# Side-chain replacements in a minibinder against a TF-B3 domain-containing protein

The target was a TF-B3 domain-containing protein from Saliceae.

Target sequence: MEPAMSKVVSNSDTKNKRLEFPTESLPAFPIAEGQNSMEFVAFDRVQKPWNFKVSVRNEGRYLKPWLSGEWTDYVHYKGLRKGDKVIITTDDEENGNKRYHIRAERKHLGFWYCIDQQWL

Starting binder sequence: HNYTTRELIRMGRARLRRAIEFNYPRLERLEEQSEEAGGGDPAIRAAVARTKARTILNIFMHNALTRLDDAQ

This is the structural model for those sequences.
Amino acid sequence: MEPAMSKVVSNSDTKNKRLEFPTESLPAFPIAEGQNSMEFVAFDRVQKPWNFKVSVRNEGRYLKPWLSGEWTDYVHYKGLRKGDKVIITTDDEENGNKRYHIRAERKHLGFWYCIDQQWL
Amino acid sequence: HNYTTRELIRMGRARLRRAIEFNYPRLERLEEQSEEAGGGDPAIRAAVARTKARTILNIFMHNALTRLDDAQ
């Protein structure tokens, strides 16, 4: 399964109400013509739904997309910190809709592992 | 109570995650101690090796259980 978006979070990403991510990931979040955002639900590993929004700026050649919505809540739920990775994947459903999934990983000794909610 | 396979996998993942989070800071401290000793203390070197191996094993087992959980 190929990720729709993958970002190693910075310290500021864990403090802001949004996660800026690489423009190369934007095609996975289709924004309708004339709009500058799209909303979706991503499910974590325990099938908890997370309401997110992907937005773009409408000016210039520079498109720096960002993820907002329940981002701050997700950071606290996972205990995300600088250096952790957030990964969003998609499944294509037979009706043409996308189903989104989200997970977080932490790296120790050069190896990534999936992290659960921080109090578990 | 009889635990399902999924419950056992998730319990094991949680225990392994806690072990990783406990042992990795300990490993960092041991490596600092080894550096302070110039790398010549065999007991510190052995403790570094054991803790590193344990942490790596815990990560790999956690990842294996993650894959099993995904297959459920």
């Amino acid at each position: 399964m190929e990720p729709a978006m993958s970002k190693v979070v910075s310290n500021s990403d864990t403090k802001n109400k949004r996660l800026e991510f690489p423009t190369e990931s934007l095609p996975a979040f289709p924004i309708a013509e004339g709009q500058n955002s799209m909303e979706f639900v991503a499910f974590d590993r325990v099938q908890k739904p997370w309401n997110f929004k992907v937005s773009v700026r409408n000016e210039g050649r520079y498109l720096k997309p960002w993820l907002s919505g329940e981002w701050t809540d997700y950071v606290h739920y996972k205990g995300l910190r600088k250096g952790d990775k957030v990964i969003i994947t998609t499944d294509d459903e037979e009706n043409g809709n996308k189903r989104y999934h989200i997970r977080a990983e932490r790296k120790h000794l050069g190896f990534w592992y999936c992290i659960d909610q921080q109090w578990l | 109570h009889n635990y399902t396979t999924r419950e056992l996998i998730r319990m094991g993942r949680a225990r392994l995650r806690r072990a990783i989070e406990f042992n990795y800071p300990r490993l960092e401290r041991l490596e600092e101690q080894s550096e302070e000793a110039g790398g010549g203390d065999p007991a510190i070197r052995a403790a570094v090796a054991r803790t590193k191996a344990r942490t790596i094993l815990n990560i790999f087992m956690h990842n294996a259980l993650t894959r099993l959980d995904d297959a459920q």

None of these binders was made or assayed; all structures and effects on binding were computed.

## Ile56→Leu

With Ile56→Leu in the binder's second helix, the modelled interface improved. Both side chains packed against target Leu109 and Phe111, so the contacts did not explain the gain, although leucine's branching may have fitted this hydrophobic patch better. The variant became the working design.

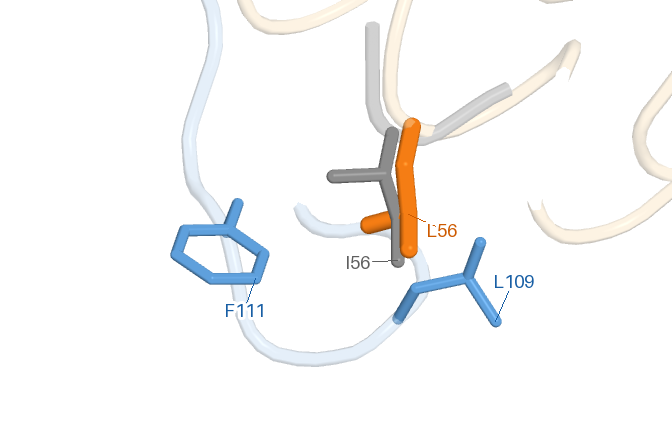
Binder Ile56→Leu beside target Leu109 and Phe111, with the old side chain gray, the new one orange and target residues blue. Throughout, dashed lines are the polar contacts of just the one model drawn; the text counts only contacts that most of the models share.

## Arg17→Phe and Tyr24→Ala

Arg17→Phe and Tyr24→Ala, both in the first helix, together improved the modelled interface. Arg17 had hydrogen-bonded to the target backbone but lay near the like charge of target Arg106. Phe17 rested against target Tyr113, Ile115 and Asp116, plausibly trading repulsion for packing. Ala24 still touched target His108 but no longer reached Leu109. Their effects could not be separated, and both were carried forward.

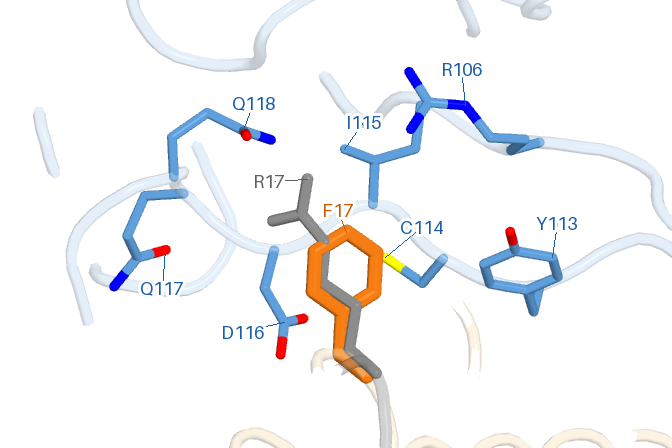
Arg17→Phe among target Arg106, Tyr113, Ile115 and Asp116.

## Glu28→Asp and Lys52→Arg

Glu28→Asp in the first helix and Lys52→Arg in the second left the modelled interface essentially unchanged. Both preserved charge: Asp28 only grazed target His108, and Arg52 lay against target Leu109 as lysine had. Neither was kept.

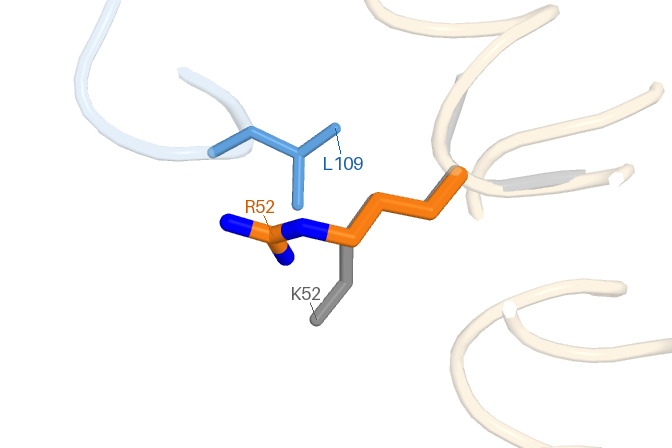
Lys52→Arg next to target Leu109.

## Arg13→Met

After Arg13→Met in the first helix, the modelled interface held about level. Arginine had formed a salt bridge with target Asp116 while sitting close to target Arg45. Methionine packed against Arg45 instead, so relief from repulsion may have offset the lost bridge. The working design stayed as it was.

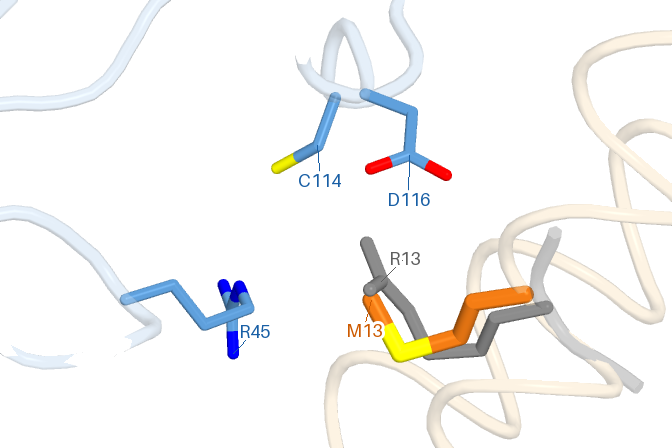
Arg13→Met near target Arg45 and Asp116.

## Arg18→Leu, Ile59→Leu and Asn63→Leu

When Arg18→Leu in the first helix accompanied Ile59→Leu and Asn63→Leu in the second, the modelled interface deteriorated. Leu59 added contacts with target Leu109 and Phe111, and Leu18 gave up only a glancing contact with target Leu120. Leu63 lost asparagine's hydrogen bond to the backbone of target Trp112 and its packing against Tyr113, a plausible but unisolated cause. The variant was discarded.

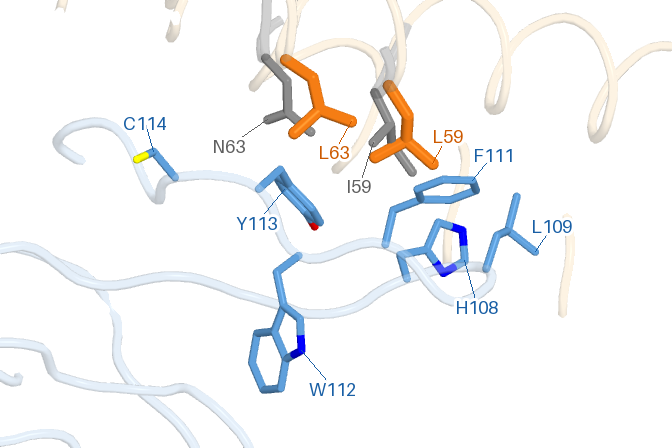
Ile59→Leu and Asn63→Leu facing target Leu109, Phe111, Trp112 and Tyr113.

## Arg13→Met, Ala24→Tyr and His62→Phe

Combining Arg13→Met and Ala24→Tyr with second-helix His62→Phe improved the modelled interface. Where His62 had touched target Cys114, Phe62 also reached Tyr113 and Trp119. The restored Tyr24 lay against target Arg106 and His108 and hydrogen-bonded to the Lys107 backbone.

Binder Met13 and Phe17 also packed against target Trp119, apparently forming a hydrophobic cluster, and binder Arg18 gained a hydrogen bond to that tryptophan's backbone. Since Met13 alone had made little difference, the gain probably required one or both aromatic replacements. This variant became the working design.

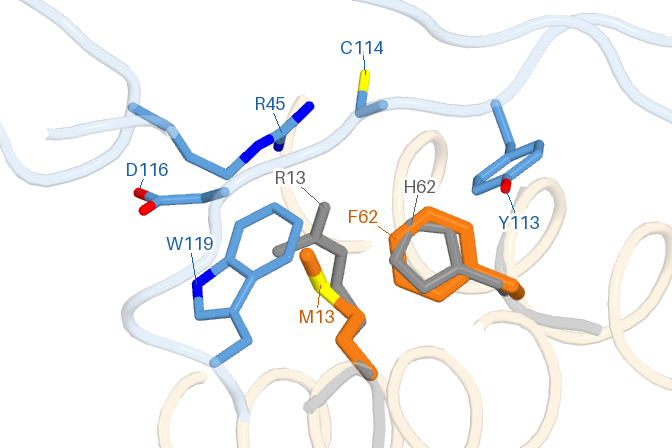
His62→Phe and Arg13→Met with target Arg45, Tyr113, Cys114 and Trp119.

## Thr55→Ser and Leu56→Arg

The second-helix pair Thr55→Ser and Leu56→Arg made no appreciable difference to the modelled interface. Ser55 touched target Leu109 more lightly than threonine had. Arg56 still met that leucine, but both it and binder Phe60 lost target Phe111. A new backbone hydrogen bond from binder Thr66 to target Arg45 may have compensated. The pair was not adopted.

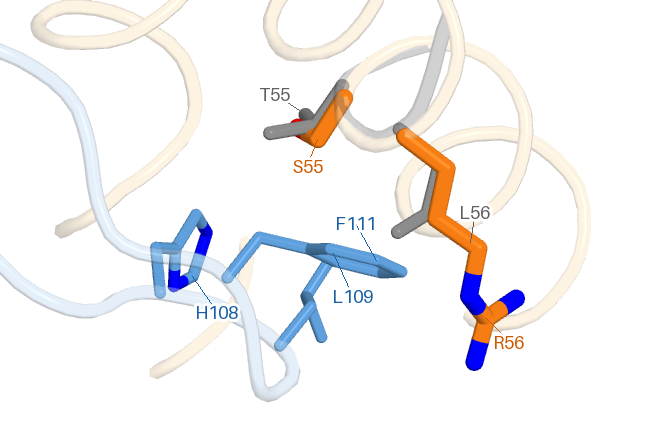
Leu56→Arg and Thr55→Ser beside target His108, Leu109 and Phe111.

## Arg18→Met and Asp69→Ser

With Arg18→Met and, late in the second helix, Asp69→Ser, the modelled interface deteriorated sharply. Met18 kept neither arginine's hydrogen bond to target Trp119 nor its packing against Trp119 and Leu120. Uncharged Ser69 lost the salt bridge to target Arg45. Either loss could have mattered, and the working design was retained.

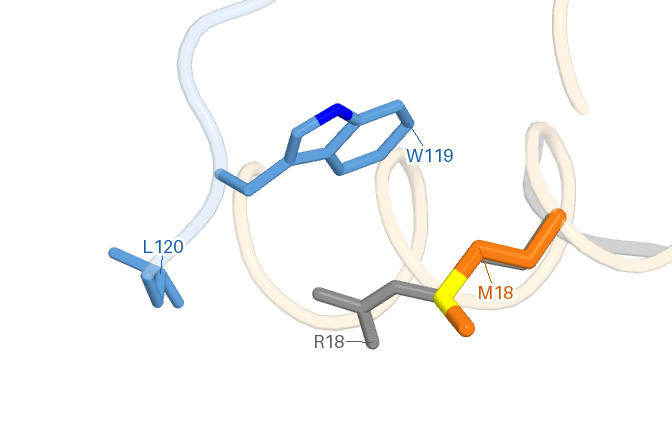
Arg18→Met near target Trp119 and Leu120.

## Ala14→Val and Asn63→Asp

Pairing first-helix Ala14→Val with Asn63→Asp made the modelled interface deteriorate greatly. No reliable pose emerged, so the new contacts were unknown. Valine may have crowded target Trp119, which alanine had only brushed, and aspartate lacks the amide hydrogens that asparagine may have offered the backbone of target Trp112. Both were dropped.

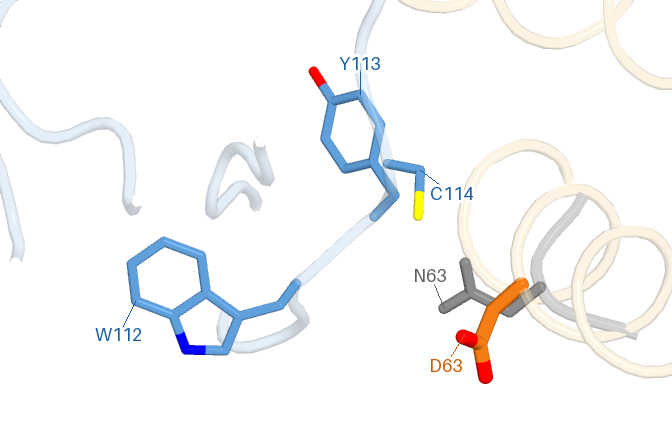
Asn63→Asp laid onto the earlier design's pose, with target Trp112, Tyr113 and Cys114.

## Phe17→Ala and Ala71→Gln

Phe17→Ala, with Ala71→Gln near the binder's C-terminus, produced a large deterioration in the modelled interface. Phenylalanine had spanned target Tyr113, Ile115, Asp116, Trp119 and Leu120, whereas alanine reached only Trp119. Binder position 71 made no lasting contact in either form, leaving the missing ring as the likelier cause. The variant was set aside.

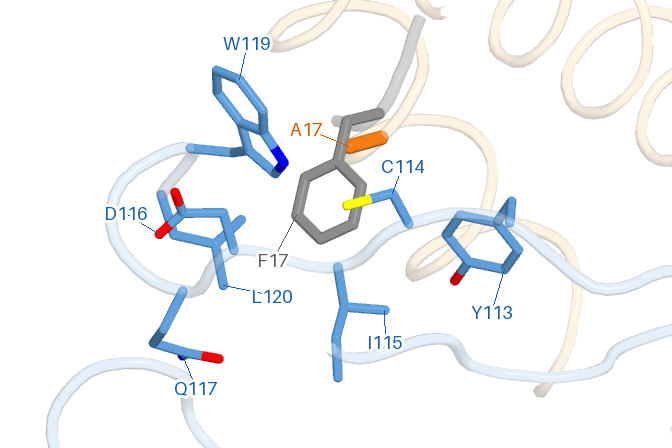
Phe17→Ala among target Tyr113, Ile115, Asp116, Trp119 and Leu120.

## Phe62→Met and Asn63→Ser

Following Phe62→Met and Asn63→Ser, the modelled interface deteriorated. Met62 only skimmed target Tyr113 and Cys114, and target Trp119 lost its packing with binder positions 13, 17 and 62, suggesting that the ring had supported that cluster. The shorter Ser63 also lost the hydrogen bond to target Trp112, so the cause remained ambiguous. Neither replacement was kept.

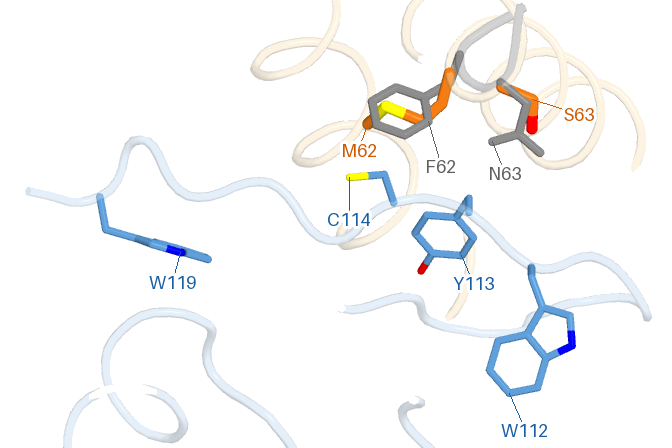
Phe62→Met and Asn63→Ser facing target Trp112, Tyr113, Cys114 and Trp119.

## Phe17→Gln and Tyr24→Ala

In the variant carrying Phe17→Gln and Tyr24→Ala, the modelled interface deteriorated markedly. Of phenylalanine's partners, polar Gln17 retained only target Trp119. Ala24 lost the packing against target Arg106 and the hydrogen bond to Lys107. Because Ala24 had appeared in an earlier improvement, position 17 seemed the more likely source. The working design was unchanged.

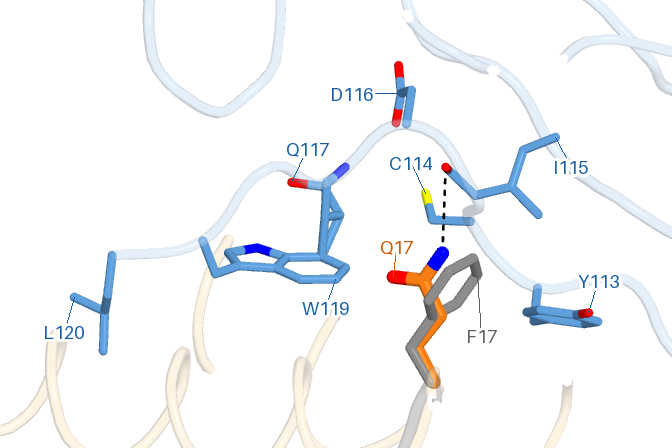
Phe17→Gln among target Tyr113, Ile115, Asp116, Trp119 and Leu120.

## Arg18→Tyr

Arg18→Tyr alone caused the modelled interface to deteriorate steeply. Tyrosine made no stable contact, forfeiting arginine's hold on target Trp119 and Leu120. Binder Met13 and Phe17 also lost target Arg45 and Asp116, respectively. Arginine's reach and hydrogen-bond donors probably helped position the target's C-terminal end, and Arg18 was retained.

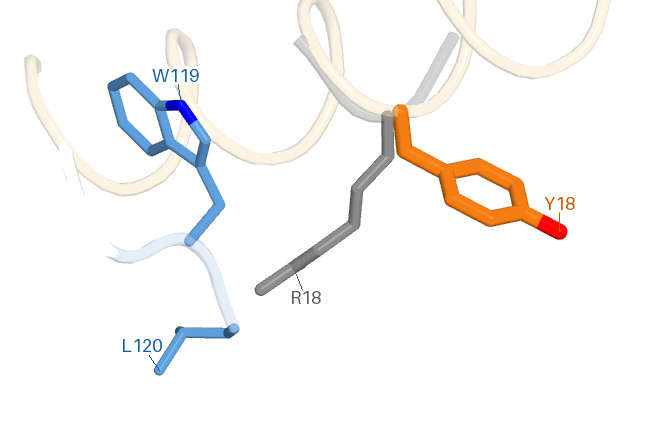
Arg18→Tyr beside target Trp119 and Leu120.

## Ala14→Ser, Leu27→Pro and Asn63→Asp

With Ala14→Ser, Leu27→Pro and Asn63→Asp, the modelled interface deteriorated severely. The binder could not be placed reliably, so no new contacts could explain the result. Proline may have disrupted the first helix where Leu27 had met target Leu109, and Asp63 may have broken the bond to target Trp112. None was carried forward.

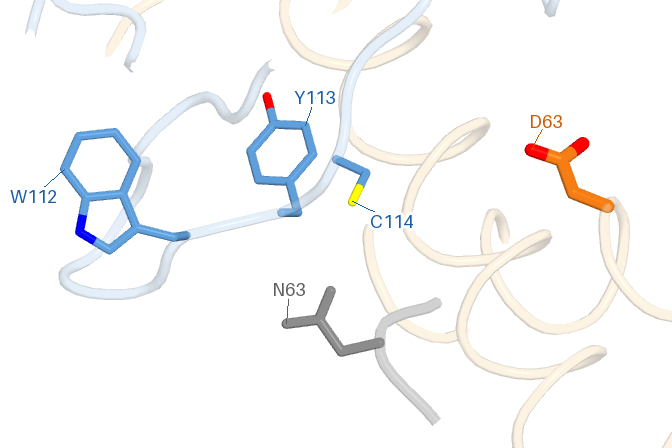
Asn63→Asp superimposed on the earlier design's pose, near target Trp112, Tyr113 and Cys114.

## Ala14→Ile, Arg18→Lys and Phe62→Glu

Ala14→Ile, Arg18→Lys and Phe62→Glu together brought a large deterioration of the modelled interface, with no dependable pose. All three positions had bordered target Trp119. Added bulk at 14, a shorter donor at 18 or a charge in the hydrophobic cluster at 62 could each have contributed. The variant was rejected.

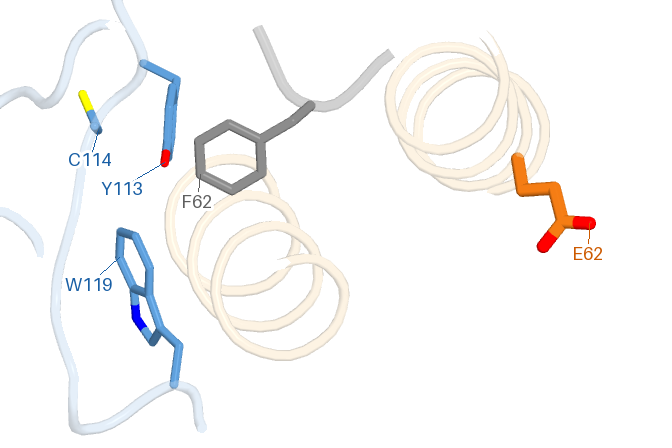
Phe62→Glu laid onto the earlier design's pose, with target Tyr113, Cys114 and Trp119.

## Arg18→Phe and Asp69→Glu

After Arg18→Phe and Asp69→Glu, the modelled interface deteriorated greatly. Glu69 preserved the salt bridge with target Arg45, whereas Phe18 merely brushed target Trp119 and could not hydrogen-bond to its backbone. This pointed to the loss of arginine, and neither replacement was adopted.

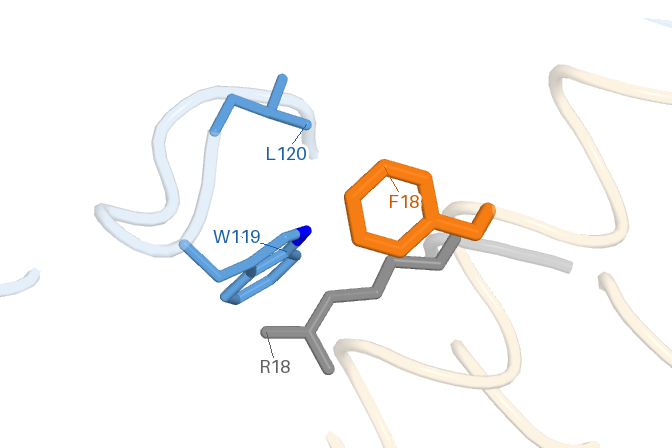
Arg18→Phe near target Trp119 and Leu120.

## Final design and interface requirements

The best design carried Arg13→Met, Arg17→Phe, Ile56→Leu and His62→Phe, with Tyr24 restored. Its modelled interface was confidently predicted and greatly improved over the start.

Final binder sequence: HNYTTRELIRMGMARLFRAIEFNYPRLERLEEQSEEAGGGDPAIRAAVARTKARTLLNIFMFNALTRLDDAQ

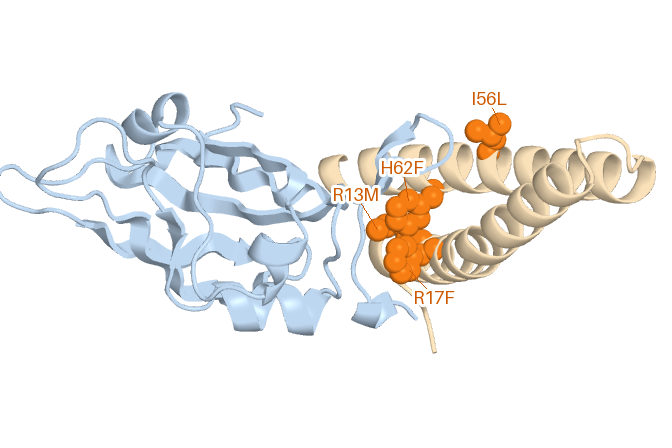
The final complex, with the target pale blue, the binder pale orange and side chains that differ from the start as orange spheres.

The predictions favored a nonpolar binder surface around target Tyr113 and Trp119, with aromatic rings at binder positions 17 and 62 and Met13 alongside. Leucine was preferred to isoleucine at 56, against target Leu109 and Phe111, although that edge also tolerated arginine at 52 or 56 in the combinations tried.

They also favored polar side chains that reached the target backbone: most clearly binder Arg18 at target Trp119 and, on evidence from combined replacements only, Asn63 at target Trp112 and Tyr24 at target Lys107. Acidic binder residues at 69 and 70 paired with target Arg45, though their contribution was never isolated.

The predictions argued against exchanging Arg18 for a nonpolar or aromatic residue, or Phe17 for a small or polar one. Less certainly, they disfavored replacing Phe62 or Asn63, enlarging Ala14 and putting proline in the first helix.